Q: The target is a bacterial DUF4242 domain-containing protein, with this sequence: MPRFIIERNIPQAGDWSDEEADDVTAKSEEVLANLPDVQWQLSYVVDDKLYCVYDAPDAESVNEHARRGGFPADKVSEVRRIIDPTSGGR

The starting design is a 93-residue minibinder: NKKALKKFRKAVSETVKSYIGQLVDEEAEEEGRKFDFVEEAKEYLDSNDELSEEDREALLEIAKEAFEEIPAAFAFAYFLFFRLQVRKFIAAQ

This is the structural model for those sequences.
């Protein structure tokens, strides 16, 4: 299944409390309940931006989630390849 | 204090720019309208014993004014930002 990364510019997201991060999680799960073909893997929260990772059948499915999610979706990128310390053989 | 209130107003005004021009559809707007920002913001302010009534009123009015310019689709995101700015206001006292 294709993987997508959504970048969201969210001022001061890195300063979220645990309660705020939990509320974001709950909101995301609520939206995803209506989009069963979109699977949220994780999000990285940095100072003023989120990098959200989803598995979905196509870009349109991800864009539909982005439109409904309650947060900006400033850039959507399809993952073309994943590399890690094991990808070159050992 | 006045310096903290000025910082709060500036932060709120600047964040409006993050939402202006974002593409939203009617379904996203309808979903966003289910979140009553004003009620949630007032409840959050009232839960903070560290705030005077004068400060609660001032913070709420600033936030309500800015909210009028934000697509309803982003009401929840704006509420989280509001809470964060309230905590920063309190810390600056």
């Amino acid at each position: 299944m294709p993987r997508f990364i959504i970048e969201r510019n969210i001022p001061q997201a890195g300063d979220w409390s645990d309660e705020e991060a939990d509320d974001v999680t709950a909101k995301s799960e609520e939206v995803l309940a209506n989009l069963p073909d979109v699977q949220w893997q994780l999000s990285y929260v940095v100072d003023d931006k989120l990098y959200c990772v989803y598995d979905a059948p196509d870009a349109e499915s991800v864009n539909e989630h982005a439109r409904r999610g309650g947060f900006p979706a400033d850039k959507v990128s399809e993952v073309r390849r994943i590399i890690d310390p094991t990808s070159g053989g050992r | 204090n006045k310096k903290a209130l000025k910082k709060f107003r500036k932060a709120v005004s600047e964040t409006v720019k993050s939402y202006i021009g974002q593409l939203v559809d009617e379904e996203a707007e309808e979903e966003g309208r289910k979140f009553d920002f004003v009620e949630e913001a007032k409840e959050y302010l009232d839960s903070n014993d560290e705030l005077s009534e004068e400060d609660r009123e001032a913070l709420l009015e600033i936030a309500k004014e800015a909210f009028e310019e934000i697509p309803a689709a982003f009401a929840f995101a704006y509420f989280l930002f509001f809470r964060l700015q309230v905590r920063k206001f309190i810390a600056a006292q």

How does it sit on the target?

A: Mostly through its fifth helix. Binder Phe76, Ala77 and Leu80, along with Phe74 in the preceding loop, gather around target Phe71, while binder Phe81 rests on target Pro11. Further along, binder Arg83, Arg87 and Lys88 form salt bridges with the target's acidic Asp15, Glu19, Glu20 and Asp23. A second binder stretch, from Ser18 to Glu27, reaches target Pro11, Pro72, Asp74, Arg67 and Arg68. All structures and outcomes here come from computation, not laboratory measurement.

Q: With that design as the parent, what does methionine in place of Ser18 do?

A: Predicted binding stays about the same. The serine, in the binder's first helix, touches target Pro11. The longer methionine also reaches target Asn9, but the extra contact brings no evident benefit, and the parent keeps its serine.

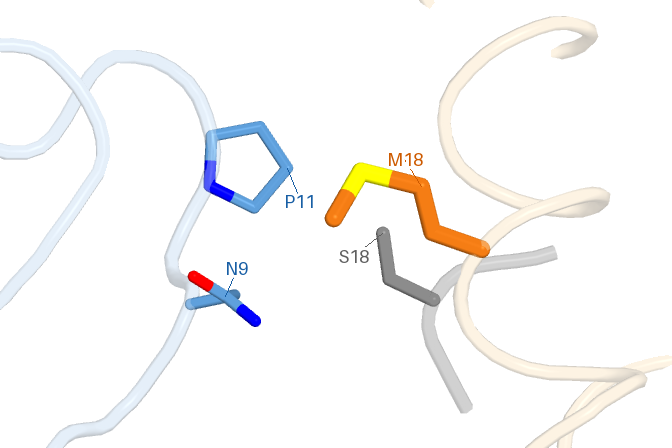
Methionine in place of binder Ser18 near target Asn9 and Pro11, with the old side chain gray, the new one orange and target residues blue. These views use one predicted model apiece and draw its polar contacts as dashes; the description keeps to bonds found in a majority of the models.

Q: What about glutamine in place of Phe74?

A: The modelled interaction gets weaker. From its loop, the phenylalanine lies against target Gly70, Phe71 and Pro72, whereas glutamine only grazes Pro72. Binder Tyr19 and Gln22 also lose their respective contacts with target Pro72 and Asp74. A polar amide is probably a poor cover for this nonpolar patch.

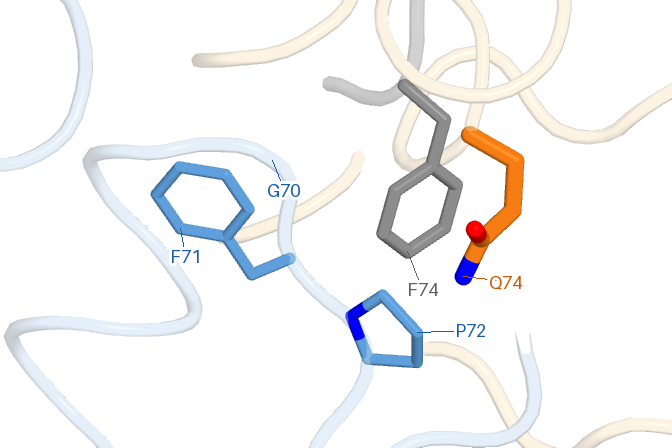
Glutamine in place of binder Phe74, with target Gly70, Phe71 and Pro72.

Q: And proline in place of Asp25?

A: It makes little difference to predicted binding and is not kept. This loop residue trades a salt bridge with target Arg67 for packing against the same arginine, which suggests the charge pair is replaceable.

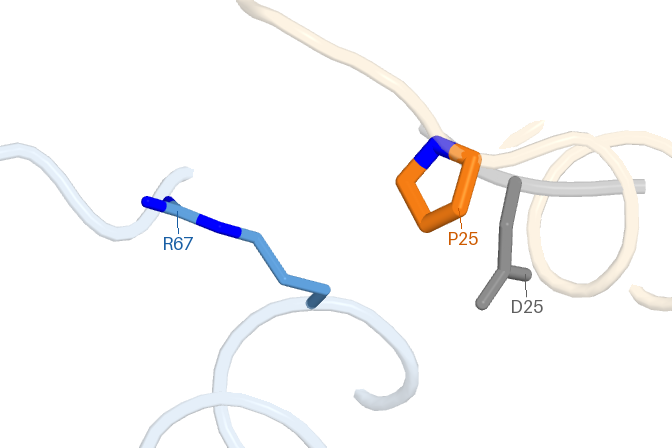
Proline in place of binder Asp25, beside target Arg67.

Q: How does leucine in place of Phe74 fare?

A: The mutant is predicted to bind about as well as the parent, so phenylalanine stays. Leucine gives up target Gly70 but still covers Phe71 and Pro72. Taken with the glutamine result, this suggests the position needs hydrophobic bulk, though not necessarily a ring.

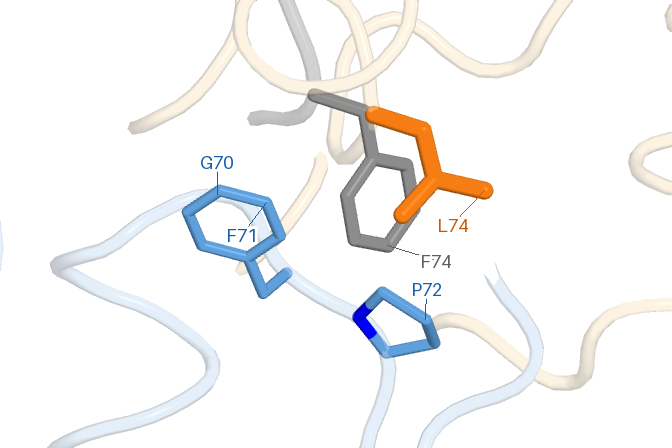
Leucine in place of binder Phe74, with target Gly70, Phe71 and Pro72.

Q: What happens with leucine in place of Ala77?

A: That is predicted to improve binding, and the mutant becomes the parent. Alanine, in the fifth helix, touches only target Phe71, while leucine spans target Ile10, Phe71 and Pro72. Binder Phe74 and Phe76 lose contact with that phenylalanine, so the leucine seems to take over the hydrophobic patch, filling space a methyl group cannot.

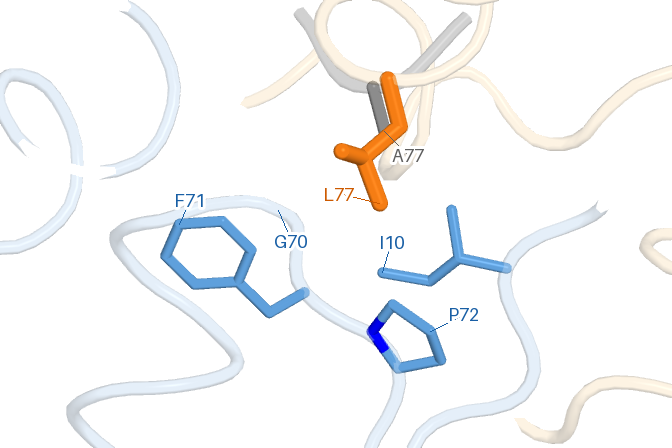
Leucine in place of binder Ala77, with target Ile10, Gly70, Phe71 and Pro72.

Q: On that parent, what does leucine in place of Glu27 do?

A: It is predicted to impair binding. The glutamate, in the second helix, sits near the like charge of target Glu64, and leucine finds no lasting partner. Removing a repulsion would ordinarily help, so these contacts do not explain the result.

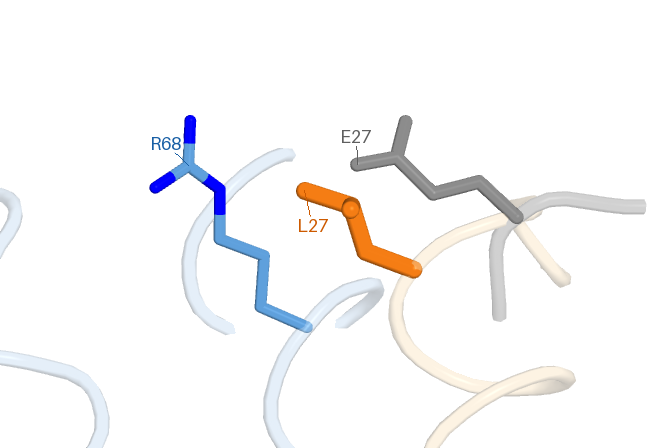
Leucine in place of binder Glu27 near target Arg68, with the old binder laid onto the new pose.

Q: And tyrosine in place of Phe76?

A: This mutation weakens the modelled interaction. The phenylalanine, early in the fifth helix, leans on Asp23, Val24 and Lys27 of a target helix. Tyrosine retains Lys27 and hydrogen-bonds to the backbone of Asp23, but loses Val24. Accommodating the hydroxyl may force the ring into a less favorable position.

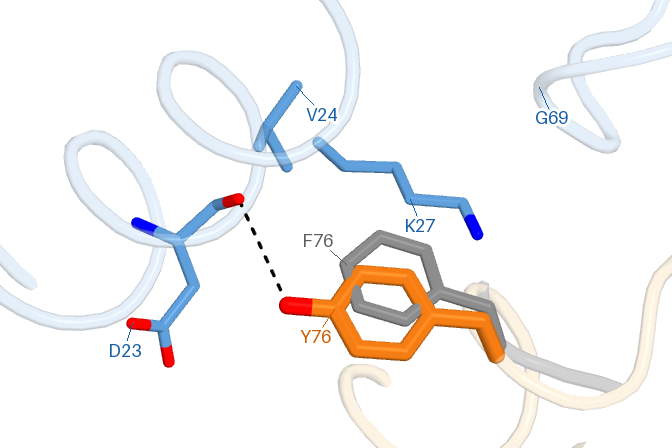
Tyrosine in place of binder Phe76, with target Asp23, Val24, Lys27 and Gly69.

Q: What about serine in place of Phe76?

A: Predicted binding is essentially unchanged, and the parent stands. Serine holds none of the ring's contacts, though binder Tyr19 and Gln22 now touch target Pro72, which may compensate. The ring therefore looks dispensable, and tyrosine's problem is more likely an awkward fit than lost packing alone.

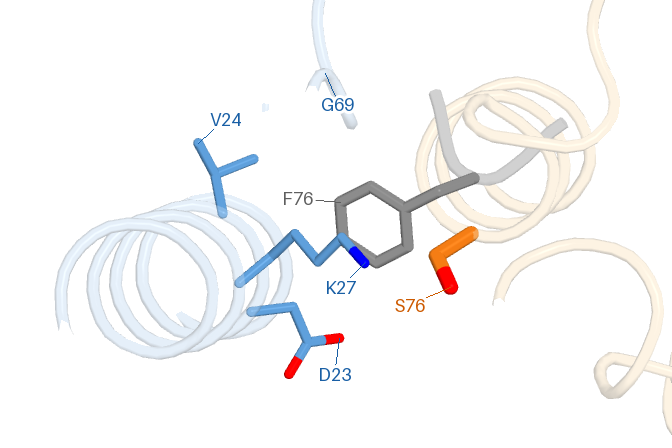
Serine in place of binder Phe76, with target Asp23, Val24, Lys27 and Gly69.

Q: How does arginine in place of Leu80 turn out?

A: The modelled interaction holds level, so the mutation is not carried forward. Like leucine, arginine lies against target Glu20 from the middle of the fifth helix, and it adds a salt bridge to target Asp23. Binder Leu77 loses target Ile10, however, perhaps offsetting that gain.

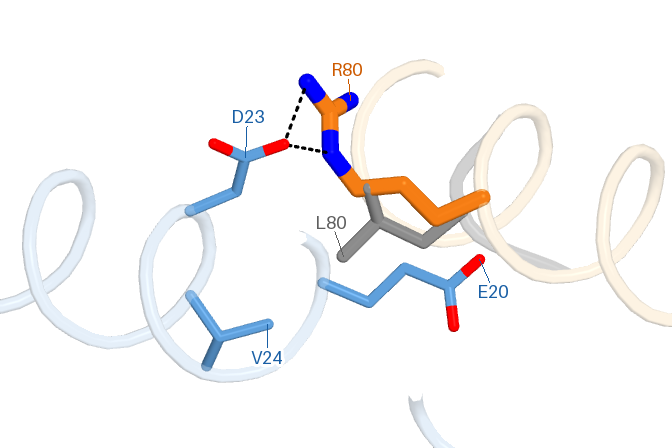
Arginine in place of binder Leu80, with target Glu20, Asp23 and Val24.

Q: And phenylalanine in place of Leu80?

A: It is predicted to diminish binding sharply. The side chain shifts from target Glu20 to Asp23 and Val24, both of which binder Phe76 loses. Binder Leu77 also comes away from target Phe71. The rigid ring apparently crowds its neighbors in a way that flexible arginine does not.

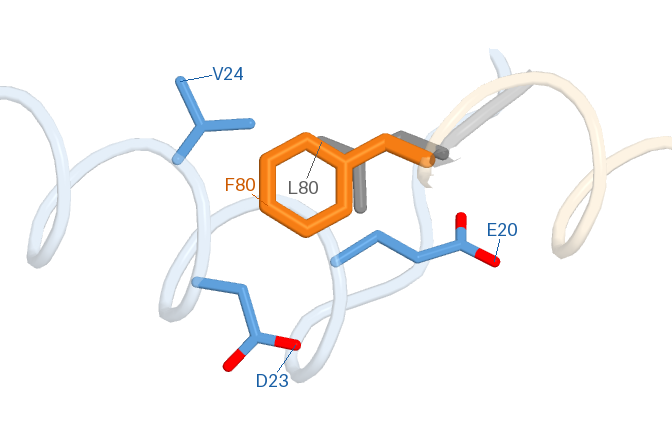
Phenylalanine in place of binder Leu80, with target Glu20, Asp23 and Val24.

Q: What does glycine in place of Asp25 do?

A: No real change in binding is predicted, and aspartate stays. A hydrogen bond between backbones replaces the salt bridge to target Arg67. As with proline, another way of touching that arginine seems to serve equally well.

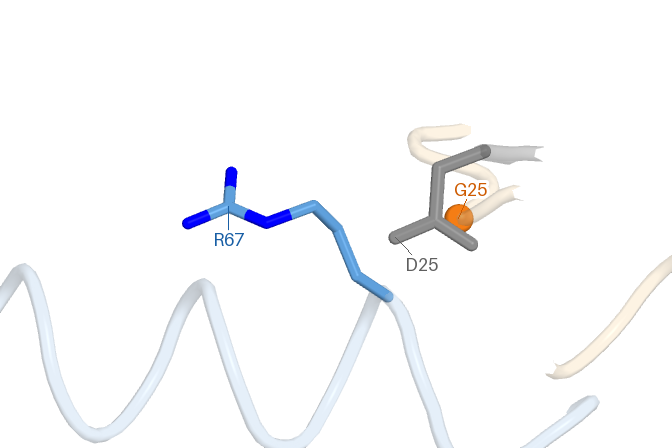
Glycine in place of binder Asp25 near target Arg67, with the old binder laid onto the new pose.

Q: What about lysine in place of Gln22?

A: The modelled interaction gets stronger, and this mutant, which also carries Leu77, is the new parent. The loop glutamine hydrogen-bonds to target Asp74. Lysine makes a salt bridge there instead, lies along target Pro72 and hydrogen-bonds to the backbone of target Asn9. A positive tip on a long hydrocarbon stem plausibly suits an acid beside a proline.

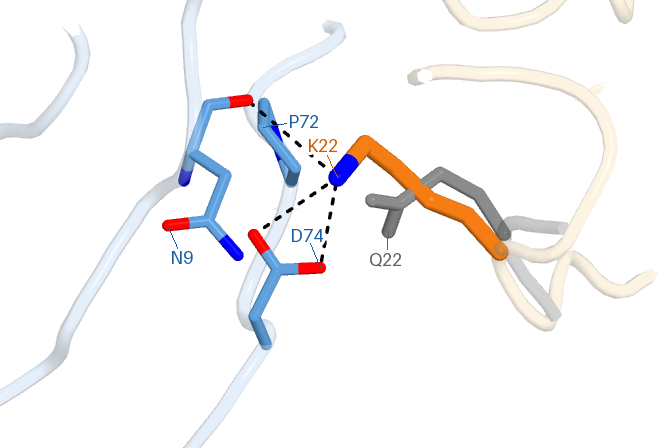
Lysine in place of binder Gln22, with target Asn9, Pro72 and Asp74.

Q: And aspartate in place of Thr15?

A: Predicted binding is impaired. The threonine, in the first helix, rests on target Pro11, while aspartate makes no consistent contact. Binder Lys22 also loses its hydrogen bond to target Asn9. A carboxylate probably prefers water to the proline's nonpolar ring.

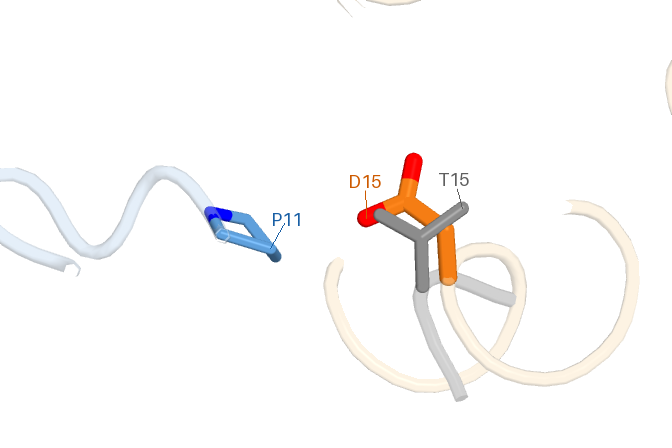
Aspartate in place of binder Thr15, near target Pro11.

Q: What happens with isoleucine in place of Phe81?

A: The modelled interaction gets much weaker. The ring extends from the fifth helix over target Pro11 and Gln12, but isoleucine scarcely reaches Pro11. Binder Thr15 loses that proline, and binder Lys22 loses target Asn9 and Pro72. Hydrophobicity alone appears insufficient here, and the ring's reach and flat face likely matter.

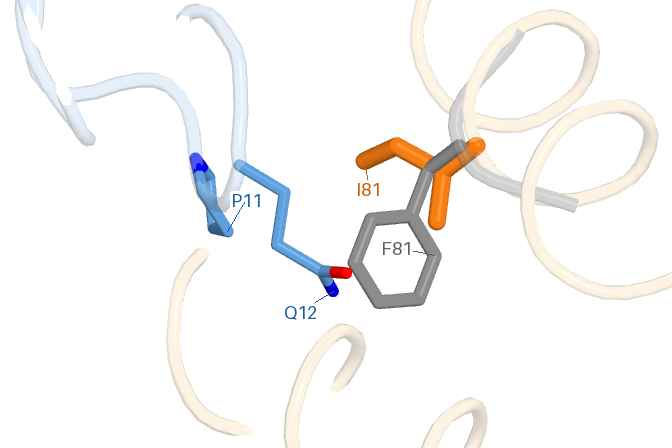
Isoleucine in place of binder Phe81, with target Pro11 and Gln12.

Q: How about arginine in place of Leu77?

A: This is predicted to impair binding severely. Leucine nestles among target Ile10, Phe71 and Pro72, whereas the mutant cannot be placed reliably on the target, so its contacts are unknown. The cost of burying a charge in that hydrophobic patch is a likely cause.

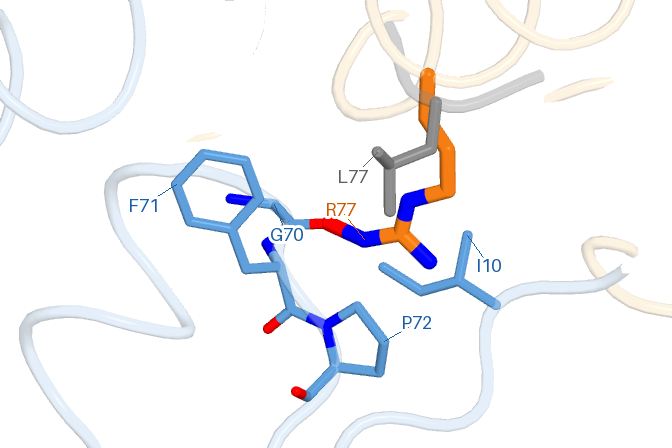
Arginine in place of binder Leu77, with target Ile10, Gly70, Phe71 and Pro72.

Q: And isoleucine in place of Leu80?

A: It is predicted to boost binding and joins Lys22 and Leu77 in the parent. Isoleucine keeps leucine's contact with target Glu20 and adds target Trp16 and Val24. Nearby, binder Arg87 gains contacts with target Asp15 and Ser17. Branching closer to the backbone may fit this surface without the crowding suspected for phenylalanine.

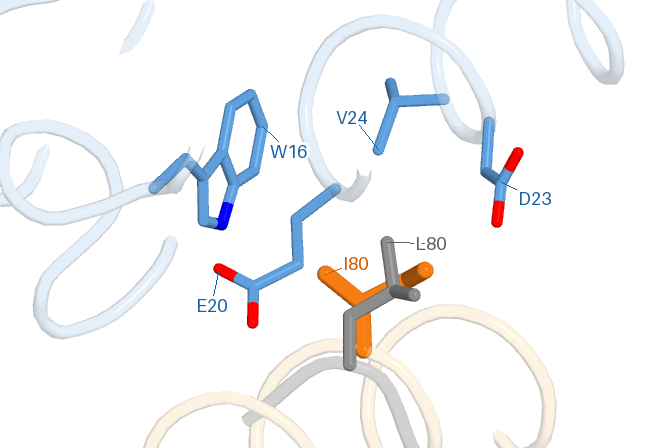
Isoleucine in place of binder Leu80, with target Trp16, Glu20, Asp23 and Val24.

Q: What does phenylalanine in place of Leu84 do?

A: It diminishes predicted binding, so leucine stays. At this fifth-helix position, either residue touches target Gln12 and Asp15 and makes a backbone hydrogen bond to target Glu20. The losses fall on neighbors: binder Phe81 and Lys88 let go of target Gln12, and Lys88 no longer packs against target Asp15. The larger ring may be nudging them aside.

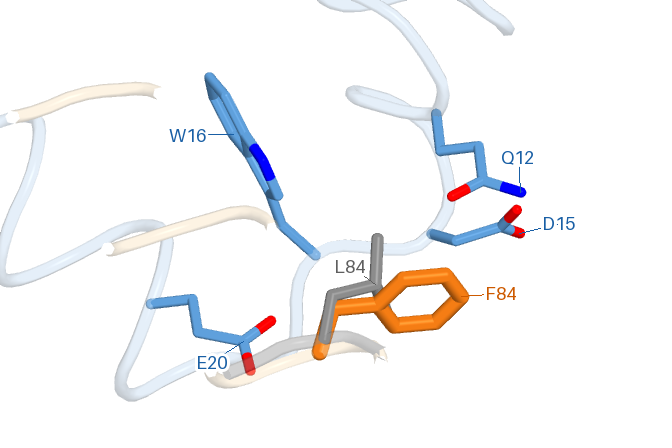
Phenylalanine in place of binder Leu84, with target Gln12, Asp15, Trp16 and Glu20.

Q: Which design comes out best overall?

A: The one with lysine in place of Gln22, leucine in place of Ala77 and isoleucine in place of Leu80. Its modelled interaction is far stronger than the starting design's, and its interface is predicted with confidence.

Its sequence is: NKKALKKFRKAVSETVKSYIGKLVDEEAEEEGRKFDFVEEAKEYLDSNDELSEEDREALLEIAKEAFEEIPAAFAFLYFIFFRLQVRKFIAAQ

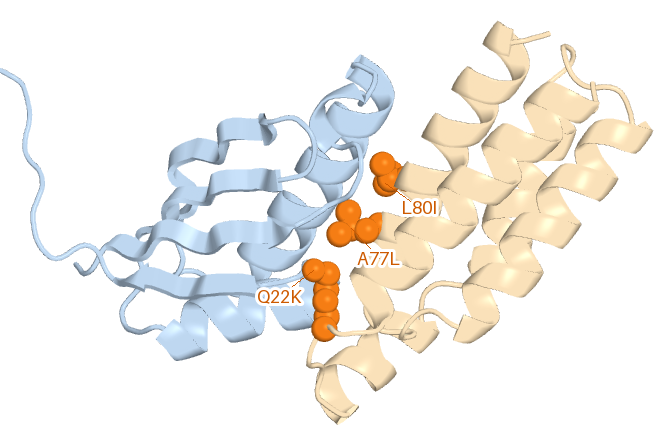
The final complex, with the target pale blue, the binder pale orange and the changed binder side chains Lys22, Leu77 and Ile80 as orange spheres.

Q: So what does this target want from a binder?

A: The predictions favor a closely fitted hydrophobic helix face: leucine at 77 against target Ile10, Phe71 and Pro72, isoleucine at 80 against target Trp16, Glu20 and Val24, and phenylalanine at 81 over target Pro11 and Gln12. Around it, they favor a nonpolar side chain at binder position 74 and lysine at 22 to pair with target Asp74. Binder Arg83, Arg87 and Lys88 complement the target's acids, though no mutant tests them.

Binder positions 18 and 25 tolerate the substitutions tried, and 76 accepts serine but not tyrosine. The predictions argue against arginine at 77, aspartate at 15, glutamine at 74, phenylalanine at 80 or 84, isoleucine at 81 and, for unclear reasons, leucine at 27. Across the hydrophobic face, they favor matching each side chain's shape to its site over simply adding bulk.